The target is 5-carboxymethyl-2-hydroxymuconate Delta-isomerase.

Target sequence: MPHFIVECSDNIREEADLPGLFAKVNPTLAATGIFPLAGIRSRVHWVDTWQMADGQHDYASVHMTLKIGAGRSLESRQQAGEMLFELIKTHFAALMESRLLALSFEIEELHPTLNFKQNNVHALFK

Starting nanobody, numbered sequentially along the chain: QVQLVESGGGMVQPGGSLRLSCAASGFAFDINSMSWVRRAPGKGPEWVSSIIFTVGYPLYADSVKGRFTISRDNAKNTLYLQMNSLKPEDTALYYCAKNPAIFEGGPGDWGQGTQVTVSS

Structure prediction before any mutation:
């Protein structure tokens, strides 16, 4: 059950177009064939208090984390990360040109046994 | 039954070009994501490029960006990879895949591959 979690400085709320990013990320994860669509959950945490570097410019940051179930090889996670980060970079390409922006993305594994789930949305996508 | 047949590989000198083709059947080609993946000798799979159905632009690995172009012809159920400015490090067996190709041995279907060899 993947979680795509975005921590984003709130000075780019409009420009970041996170709904547009999620509309690309969720179907891409589903298309892998290993993540049921109903289990994919993307969201943003807006950050209203931050400092990047020296704090002297209107810097922006977007840190993204994909949390997936444990058990995929490092090689598979590497390939997924490279492909997803290319999609991410392309989404933010215009903003990277118009702003001082840092992008970062990592993949984390959920705990292999302490991972409890109940989700009735699956029935909608049979 | 999904079938993917790659072709167009061969030997080429550094700086040369090749165009790979992948003939697809057994699924709704025009609404599926498609990828190219390669395996260099003694190495695991490396993602090269994808067309993701709901994404309005192709994606490329940094190592091939600007040199390779992925495209598709839905009328012919065919995926293409135009490879320009080829380098020795592009030597690999190139596979077409029905999914974003983010995993070795995942539920996506792969073809048999076509060999590309770049050497002087």
């Amino acid at each position: 059950m993947p979680h795509f979690i975005v921590e984003c400085s709130d000075n780019i709320r409009e420009e970041a177009d996170l709904p547009g990013l999620f509309a690309k990320v969720n179907p891409t994860l589903a298309a892998t064939g290993i993540f049921p669509l109903a289990g994919i959950r993307s969201r943003v945490h807006w950050v209203d208090t931050w400092q990047m570097a020296d704090g002297q410019h209107d810097y922006a940051s977007v840190h993204m984390t994909l949390k997936i179930g444990a058990g995929r090889s490092l090689e598979s996670r590497q390939q997924a990360g490279e492909m997803l980060f290319e999609l991410i970079k392309t989404h933010f390409a215009a903003l990277m040109e118009s702003r001082l922006l840092a992008l970062s993305f990592e993949i984390e594994e959920l705990h292999p046994t302490l991972n409890f789930k109940q989700n009735n949305v699956h029935a909608l996508f049979k | 039954q999904v079938q993917l047949v790659e072709s167009g590989g061969g030997m080429v000198q550094p700086g040369g070009s090749l165009r790979l083709s992948c003939a697809a059947s057994g699924f709704a080609f025009d609404i599926n994501s498609m990828s190219w993946v390669r395996r260099a000798p003694g190495k695991g799979p490396e993602w090269v490029s994808s067309i993701i159905f709901t994404v309005g632009y192709p994606l490329y690995a940094d190592s091939v960006k600007g040199r390779f172009t992925i495209s598709r012809d839905n009328a012919k159920n065919t995926l293409y990879l135009q490879m320009n400015s080829l380098k020795p490090e592009d030597t690999a067996l190139y596979y077409c895949a029905k999914n974003p190709a983010i995993f070795e041995g995942g539920p996506g279907d792969w073809g048999q591959g076509t060999q590309v060899t770049v050497s002087s």

All structures and binding outcomes here are computed, not measured.

Scoring p.Asn99Gln suggests essentially unchanged predicted binding relative to the starting design, our first reference. In CDR3, Asn99 only grazes target Ala31 and Thr32. The longer glutamine rests on Thr32 and hydrogen-bonds to the backbone of target Thr32 and Gly33, while binder Leu59 gains contact with target Met83. These additions bring no clear benefit, and the reference stands.

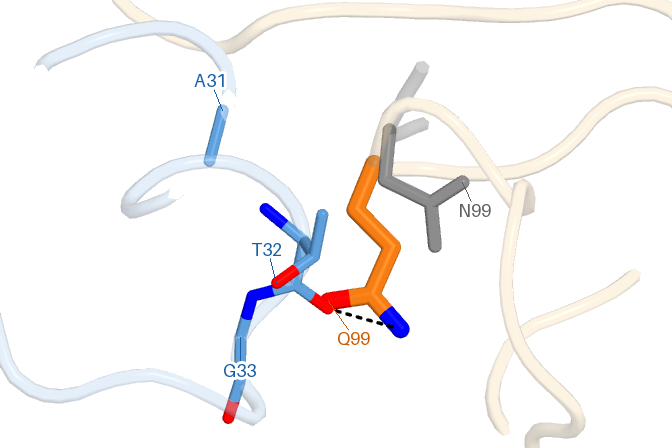
Replacement p.Asn99Gln, with the old side chain gray, the new one orange, and target Ala31, Thr32 and Gly33 blue. Dashes in these pictures mark polar contacts in a single prediction; the text follows the consensus of the predictions, so the two can differ.

It seems from the prediction that the variant with p.Tyr57His and p.Leu59Asn binds less strongly than the reference. In CDR2, Tyr57 hydrogen-bonds to target Lys24 and lies against Thr90, while Leu59 covers target Glu86 and Leu87. The variant cannot be placed reliably. Losing nonpolar surface is a plausible cause, but the two effects cannot be separated.

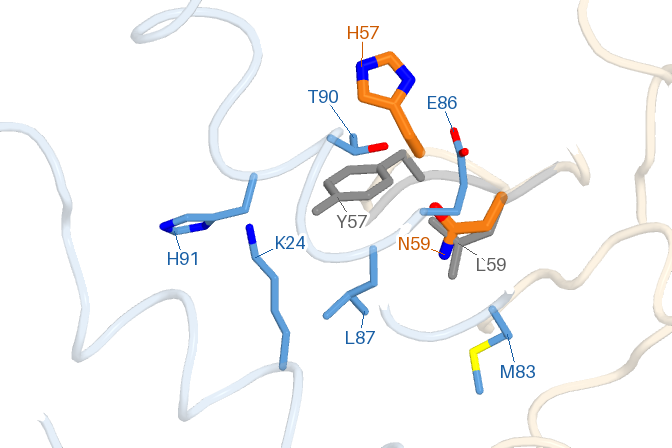
Replacements p.Tyr57His and p.Leu59Asn, overlaid on the reference pose near target Lys24, Glu86, Leu87 and Thr90.

Under p.Pro100Gly, predicted affinity hardly moves. The CDR3 proline sits against target Ala31 and Thr32; glycine instead makes a backbone-to-backbone hydrogen bond with Thr32, and binder Ile102 loses target Ala80. The new bond may roughly offset the lost packing. The reference keeps its proline.

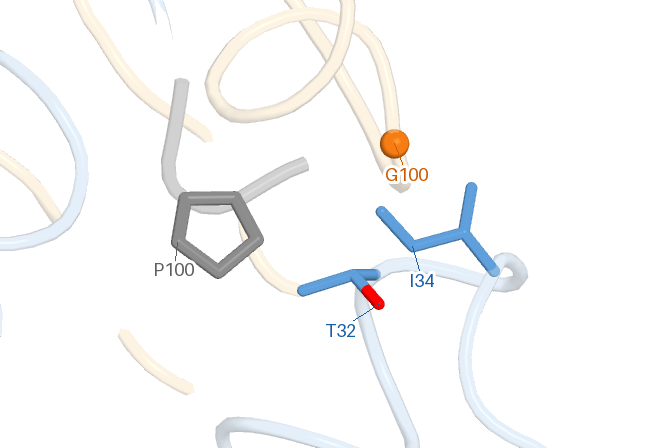
Replacement p.Pro100Gly near target Thr32 and Ile34, with the old binder laid onto the new pose.

Next, p.Thr54Ile: a worse predicted binder. Thr54 in CDR2 touches target Pro27, and the isoleucine variant has no dependable pose. A nonpolar group might seem suited to a proline ring, but perhaps the extra bulk does not fit, or the site favors a hydroxyl facing water.

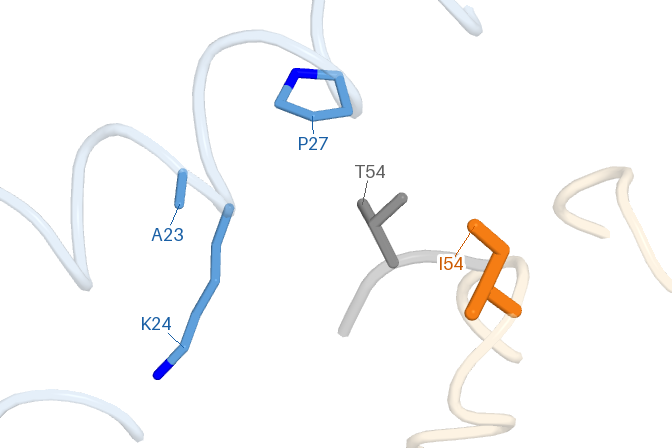
Replacement p.Thr54Ile, overlaid on the reference pose near target Ala23, Lys24 and Pro27.

Should p.Tyr57Thr be adopted, the target is expected to be held more weakly. The new contacts are uncertain, but threonine is probably too short to reach target Lys24 and Thr90 as tyrosine does. Both variants that shrink this residue fare worse, consistent with a need for the large ring.

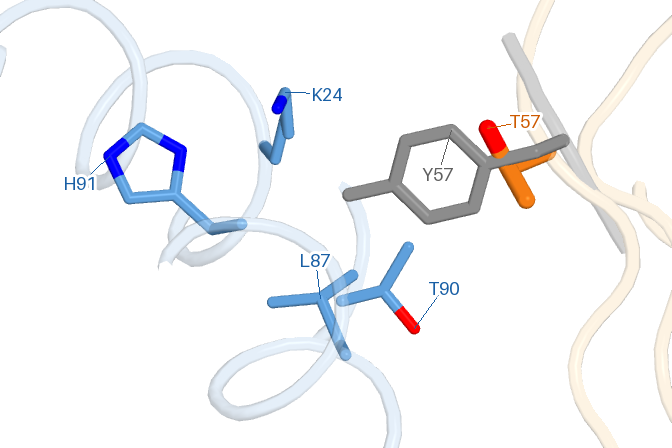
Replacement p.Tyr57Thr, overlaid on the reference pose near target Lys24, Leu87, Thr90 and His91.

Modelling p.Ala28Thr with p.Asn99Leu suggests better binding. Binder position 28, in CDR1, makes no lasting target contact before or after. Leu99 settles against target Ala31, Thr32 and Met83, where asparagine only brushed the first two. Since glutamine's hydrogen bonds brought no gain, this patch may prefer a nonpolar partner, although leucine is not tested alone. Both replacements enter the reference.

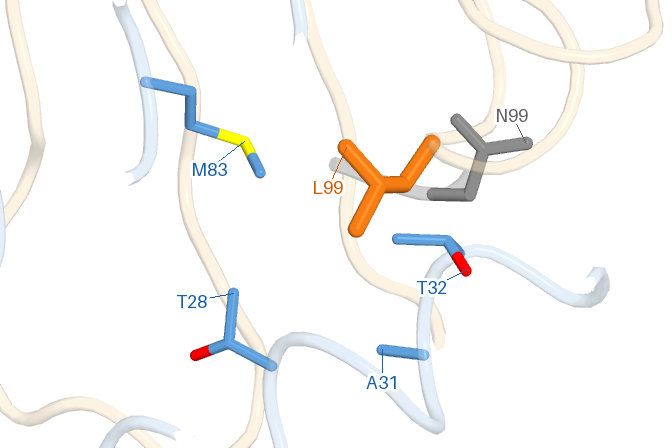
Replacement p.Asn99Leu with target Thr28, Ala31, Thr32 and Met83.

The variant with p.Ser50Asp and p.Leu59Ile appears, in the model, to bind far less strongly than the reference. In CDR2, Ser50 lightly touches target Met83, and Leu59 lies on target Glu86 and Leu87. No trustworthy pose emerges. Burying a carboxylate beside methionine could be costly, and isoleucine's branching could spoil the fit against the helix; either or both may be responsible.

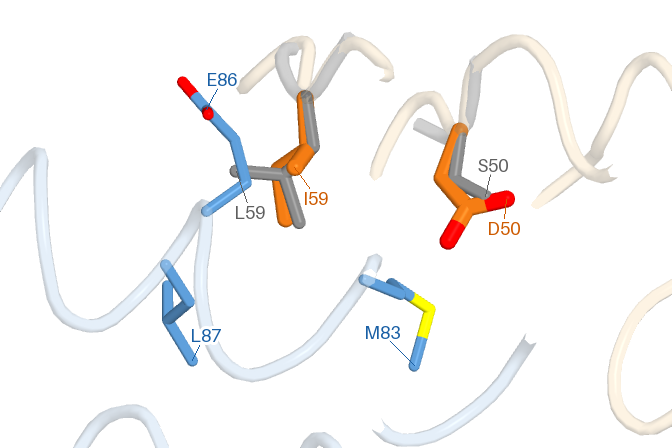
Replacements p.Ser50Asp and p.Leu59Ile, overlaid on the reference pose near target Met83, Glu86 and Leu87.

Under p.Phe53Tyr, computed affinity moves upward. The replacement adds a hydroxyl to a CDR2 ring, but neither residue touches the target consistently, so the contacts do not explain the gain. An effect on loop shape or solvation is possible. This variant becomes the reference.

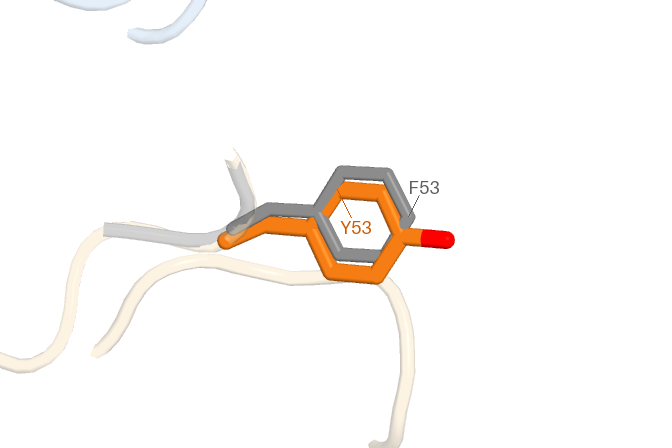
Replacement p.Phe53Tyr, with no target residue near enough to draw.

Now p.Ile52Gln: a much worse binder, by prediction. Ile52 in CDR2 leans on target Thr28, whereas the glutamine variant finds no reliable placement. A compact hydrocarbon gives way to a flexible amide, which may have to shed water without finding a hydrogen-bond partner.

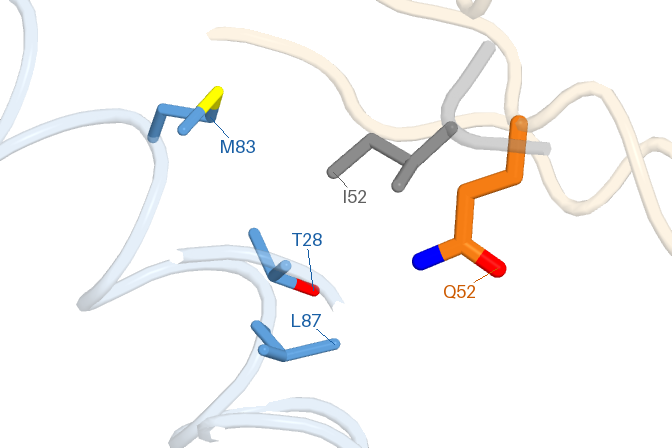
Replacement p.Ile52Gln, overlaid on the reference pose near target Thr28, Met83 and Leu87.

Should p.Asn32Thr and p.Pro100Gly be adopted together, the target is predicted to be held more tightly. Binder position 32, in CDR1, has no persistent contact in either form. Gly100 only skims target Thr32, on which proline rested, and target Met83 trades contact with binder Leu99 for Leu59 and Ile102. Glycine alone was neutral in an earlier background, so the gain may come from the CDR1 change or from the combination. Both are carried forward in the reference.

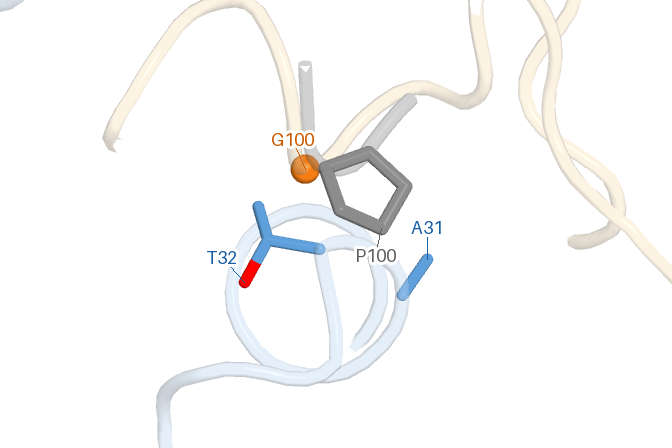
Replacement p.Pro100Gly with target Ala31 and Thr32.

Scoring p.Leu59Tyr with p.Glu104Gln suggests far poorer predicted binding. Tyr59 keeps target Glu86 and Leu87 but loses Met83, and binder Val55 and Tyr57 both lose target Leu87. In CDR3, Gln104 still touches target Ile34, but packing and a hydrogen bond to target Arg72 take the place of glutamate's salt bridge. The bulky ring may displace CDR2, and the neutral amide may attract arginine less; their shares in the loss are unknown.

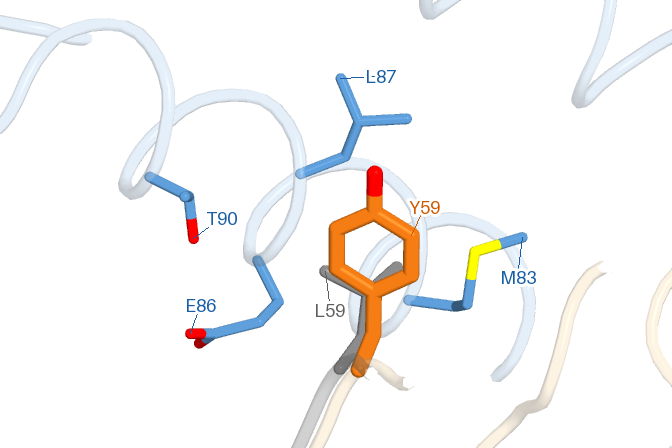
Replacement p.Leu59Tyr with target Met83, Glu86, Leu87 and Thr90.

It seems that the p.Phe103Asp variant, as modelled, binds much less strongly than the reference. Phe103 in CDR3 nestles among target Leu29, Thr32, Ile34, Phe35, Ala80 and Met83, and its backbone hydrogen-bonds to target Ser76. With aspartate, the complex has no credible pose. The likely reason is that a small, charged group can neither fill this largely hydrophobic pocket nor stay hydrated inside it.

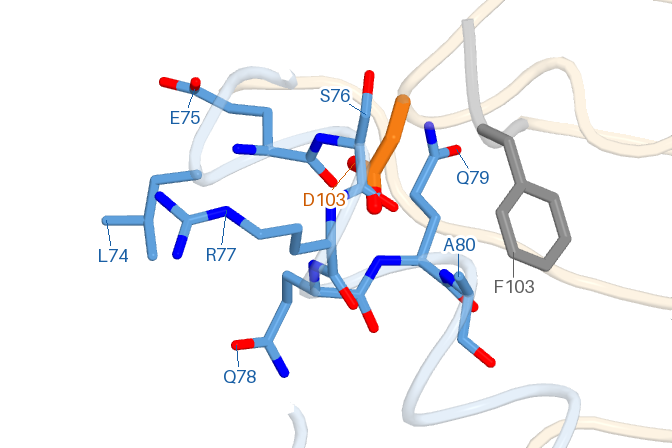
Replacement p.Phe103Asp, overlaid on the reference pose beside target residues Leu74 through Ala80.

Under p.Ser33Met, predicted affinity moves downward. Ser33 in CDR1 scarcely reaches target Ala31. Methionine makes fuller contact there, but binder Leu99 loses that same alanine and binder Ile52 loses target Thr28. The larger side chain appears to gain its contact at its neighbors' expense.

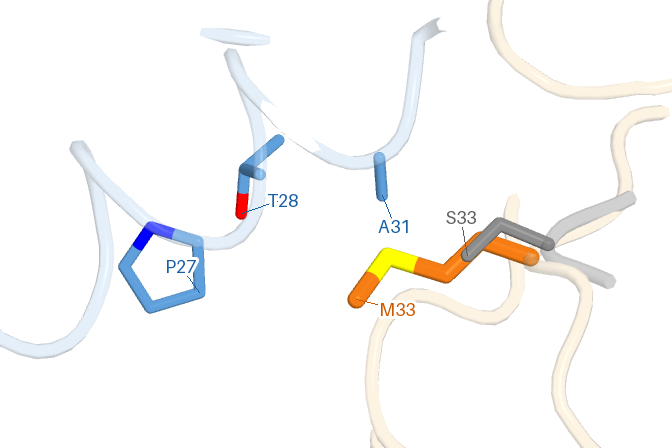
Replacement p.Ser33Met with target Pro27, Thr28 and Ala31.

Then p.Gly100Ser: a worse binder in the model. Glycine just brushes target Thr32, and serine adds only a glancing contact with target Ile34. So small a difference does not explain the loss, though CDR3 may favor a backbone shape that serine adopts less easily.

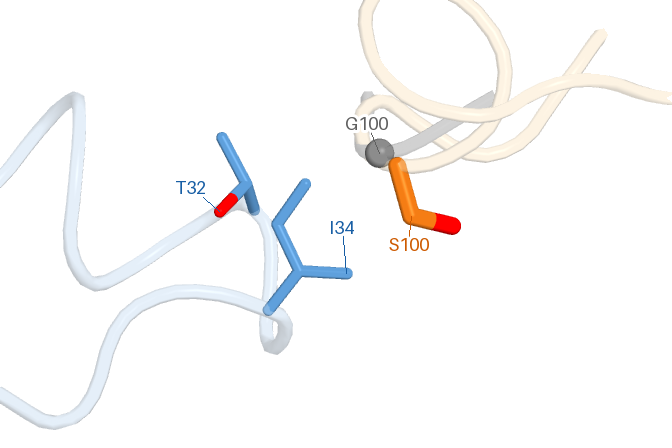
Replacement p.Gly100Ser with target Thr32 and Ile34.

Should p.Gly100Asn be adopted, a weaker hold on the target is expected. Asparagine lies more fully against target Thr32 than glycine does, while binder Ile102 gains target Ala80 and loses Met83. Proline and glycine were comparable earlier, and both serine and asparagine fall short of glycine, so loop geometry may matter more here than added contact. Gly100 stays.

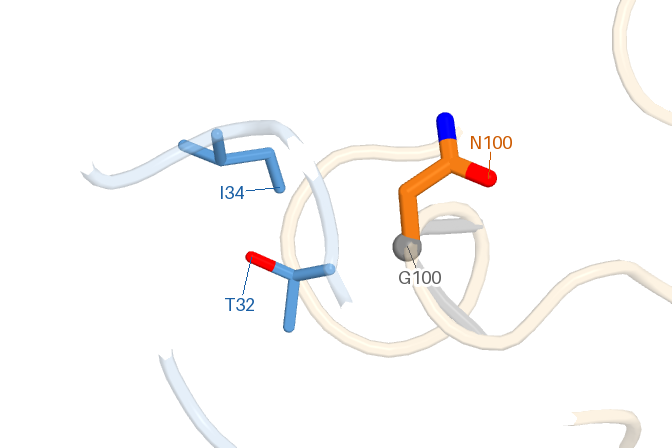
Replacement p.Gly100Asn with target Thr32 and Ile34.

Modelling p.Ile52Pro suggests much poorer binding. Proline gives up isoleucine's contact with target Thr28, and the losses spread along CDR2: Thr54 leaves target Pro27, and Val55 and Tyr57 leave target Leu87. Proline restricts the backbone and lacks an amide hydrogen, so it probably distorts the loop. Being nonpolar is apparently not enough at this position.

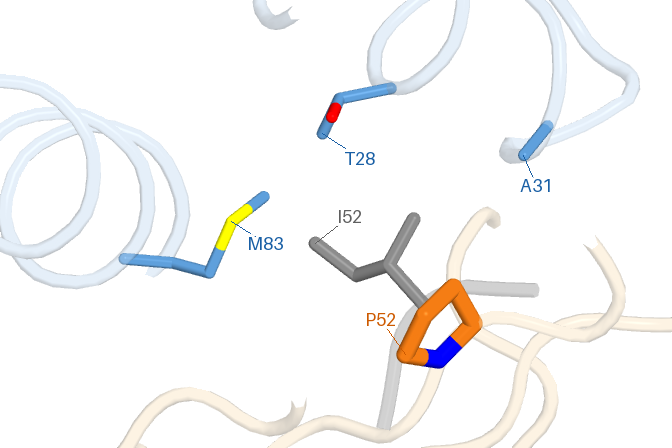
Replacement p.Ile52Pro with target Thr28, Ala31 and Met83.

The best design overall carries p.Ala28Thr, p.Asn32Thr, p.Phe53Tyr, p.Asn99Leu and p.Pro100Gly. It is predicted to bind far better than the starting nanobody, and its interface is modelled with confidence.

Final sequence: QVQLVESGGGMVQPGGSLRLSCAASGFTFDITSMSWVRRAPGKGPEWVSSIIYTVGYPLYADSVKGRFTISRDNAKNTLYLQMNSLKPEDTALYYCAKLGAIFEGGPGDWGQGTQVTVSS

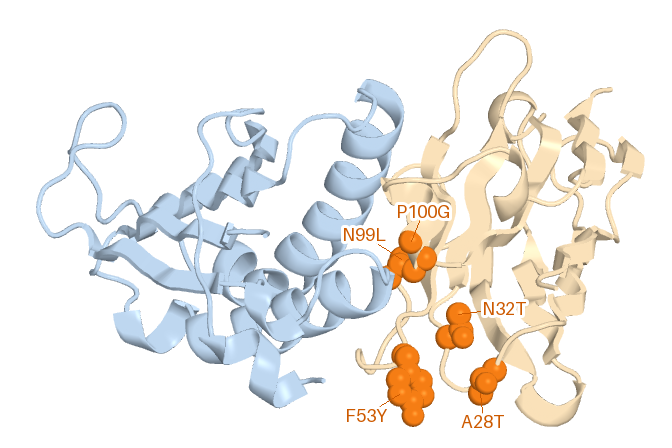
The whole final complex, with the target pale blue, the binder pale orange, and side chains that differ from the start as orange spheres.

For this target, the predictions favor a nonpolar center flanked by charge pairs. In CDR3, that means aromatic Phe103 in the hydrophobic pocket, aliphatic Leu99 on target Ala31 and Thr32, Ile102 on target Gln79 and Met83, and probably an acid at position 104 facing target Arg72. In CDR2, they favor Ile52 on target Thr28, a small Thr54 on target Pro27, and Val55, the Tyr57 ring and Leu59 around target Leu87.

The framework also takes part, though no variant tests it. Binder Pro45 and Trp47 lie along the target helix from Glu75 to Glu86, and binder Asp62 and Lys65 form salt bridges with target Lys89 and Glu86, respectively. Away from direct contact, Tyr53 is favored, while binder Thr28 and Thr32 are supported only as members of paired replacements.

The predictions argue against aspartate at binder position 103, glutamine or proline at 52, a smaller residue at 57, more bulk at 33 or 54, and serine or asparagine in place of Gly100. Every variant that replaces Leu59 also fares worse, though always alongside a second change. Overall, they favor preserving the fit of neighboring residues over adding one more contact.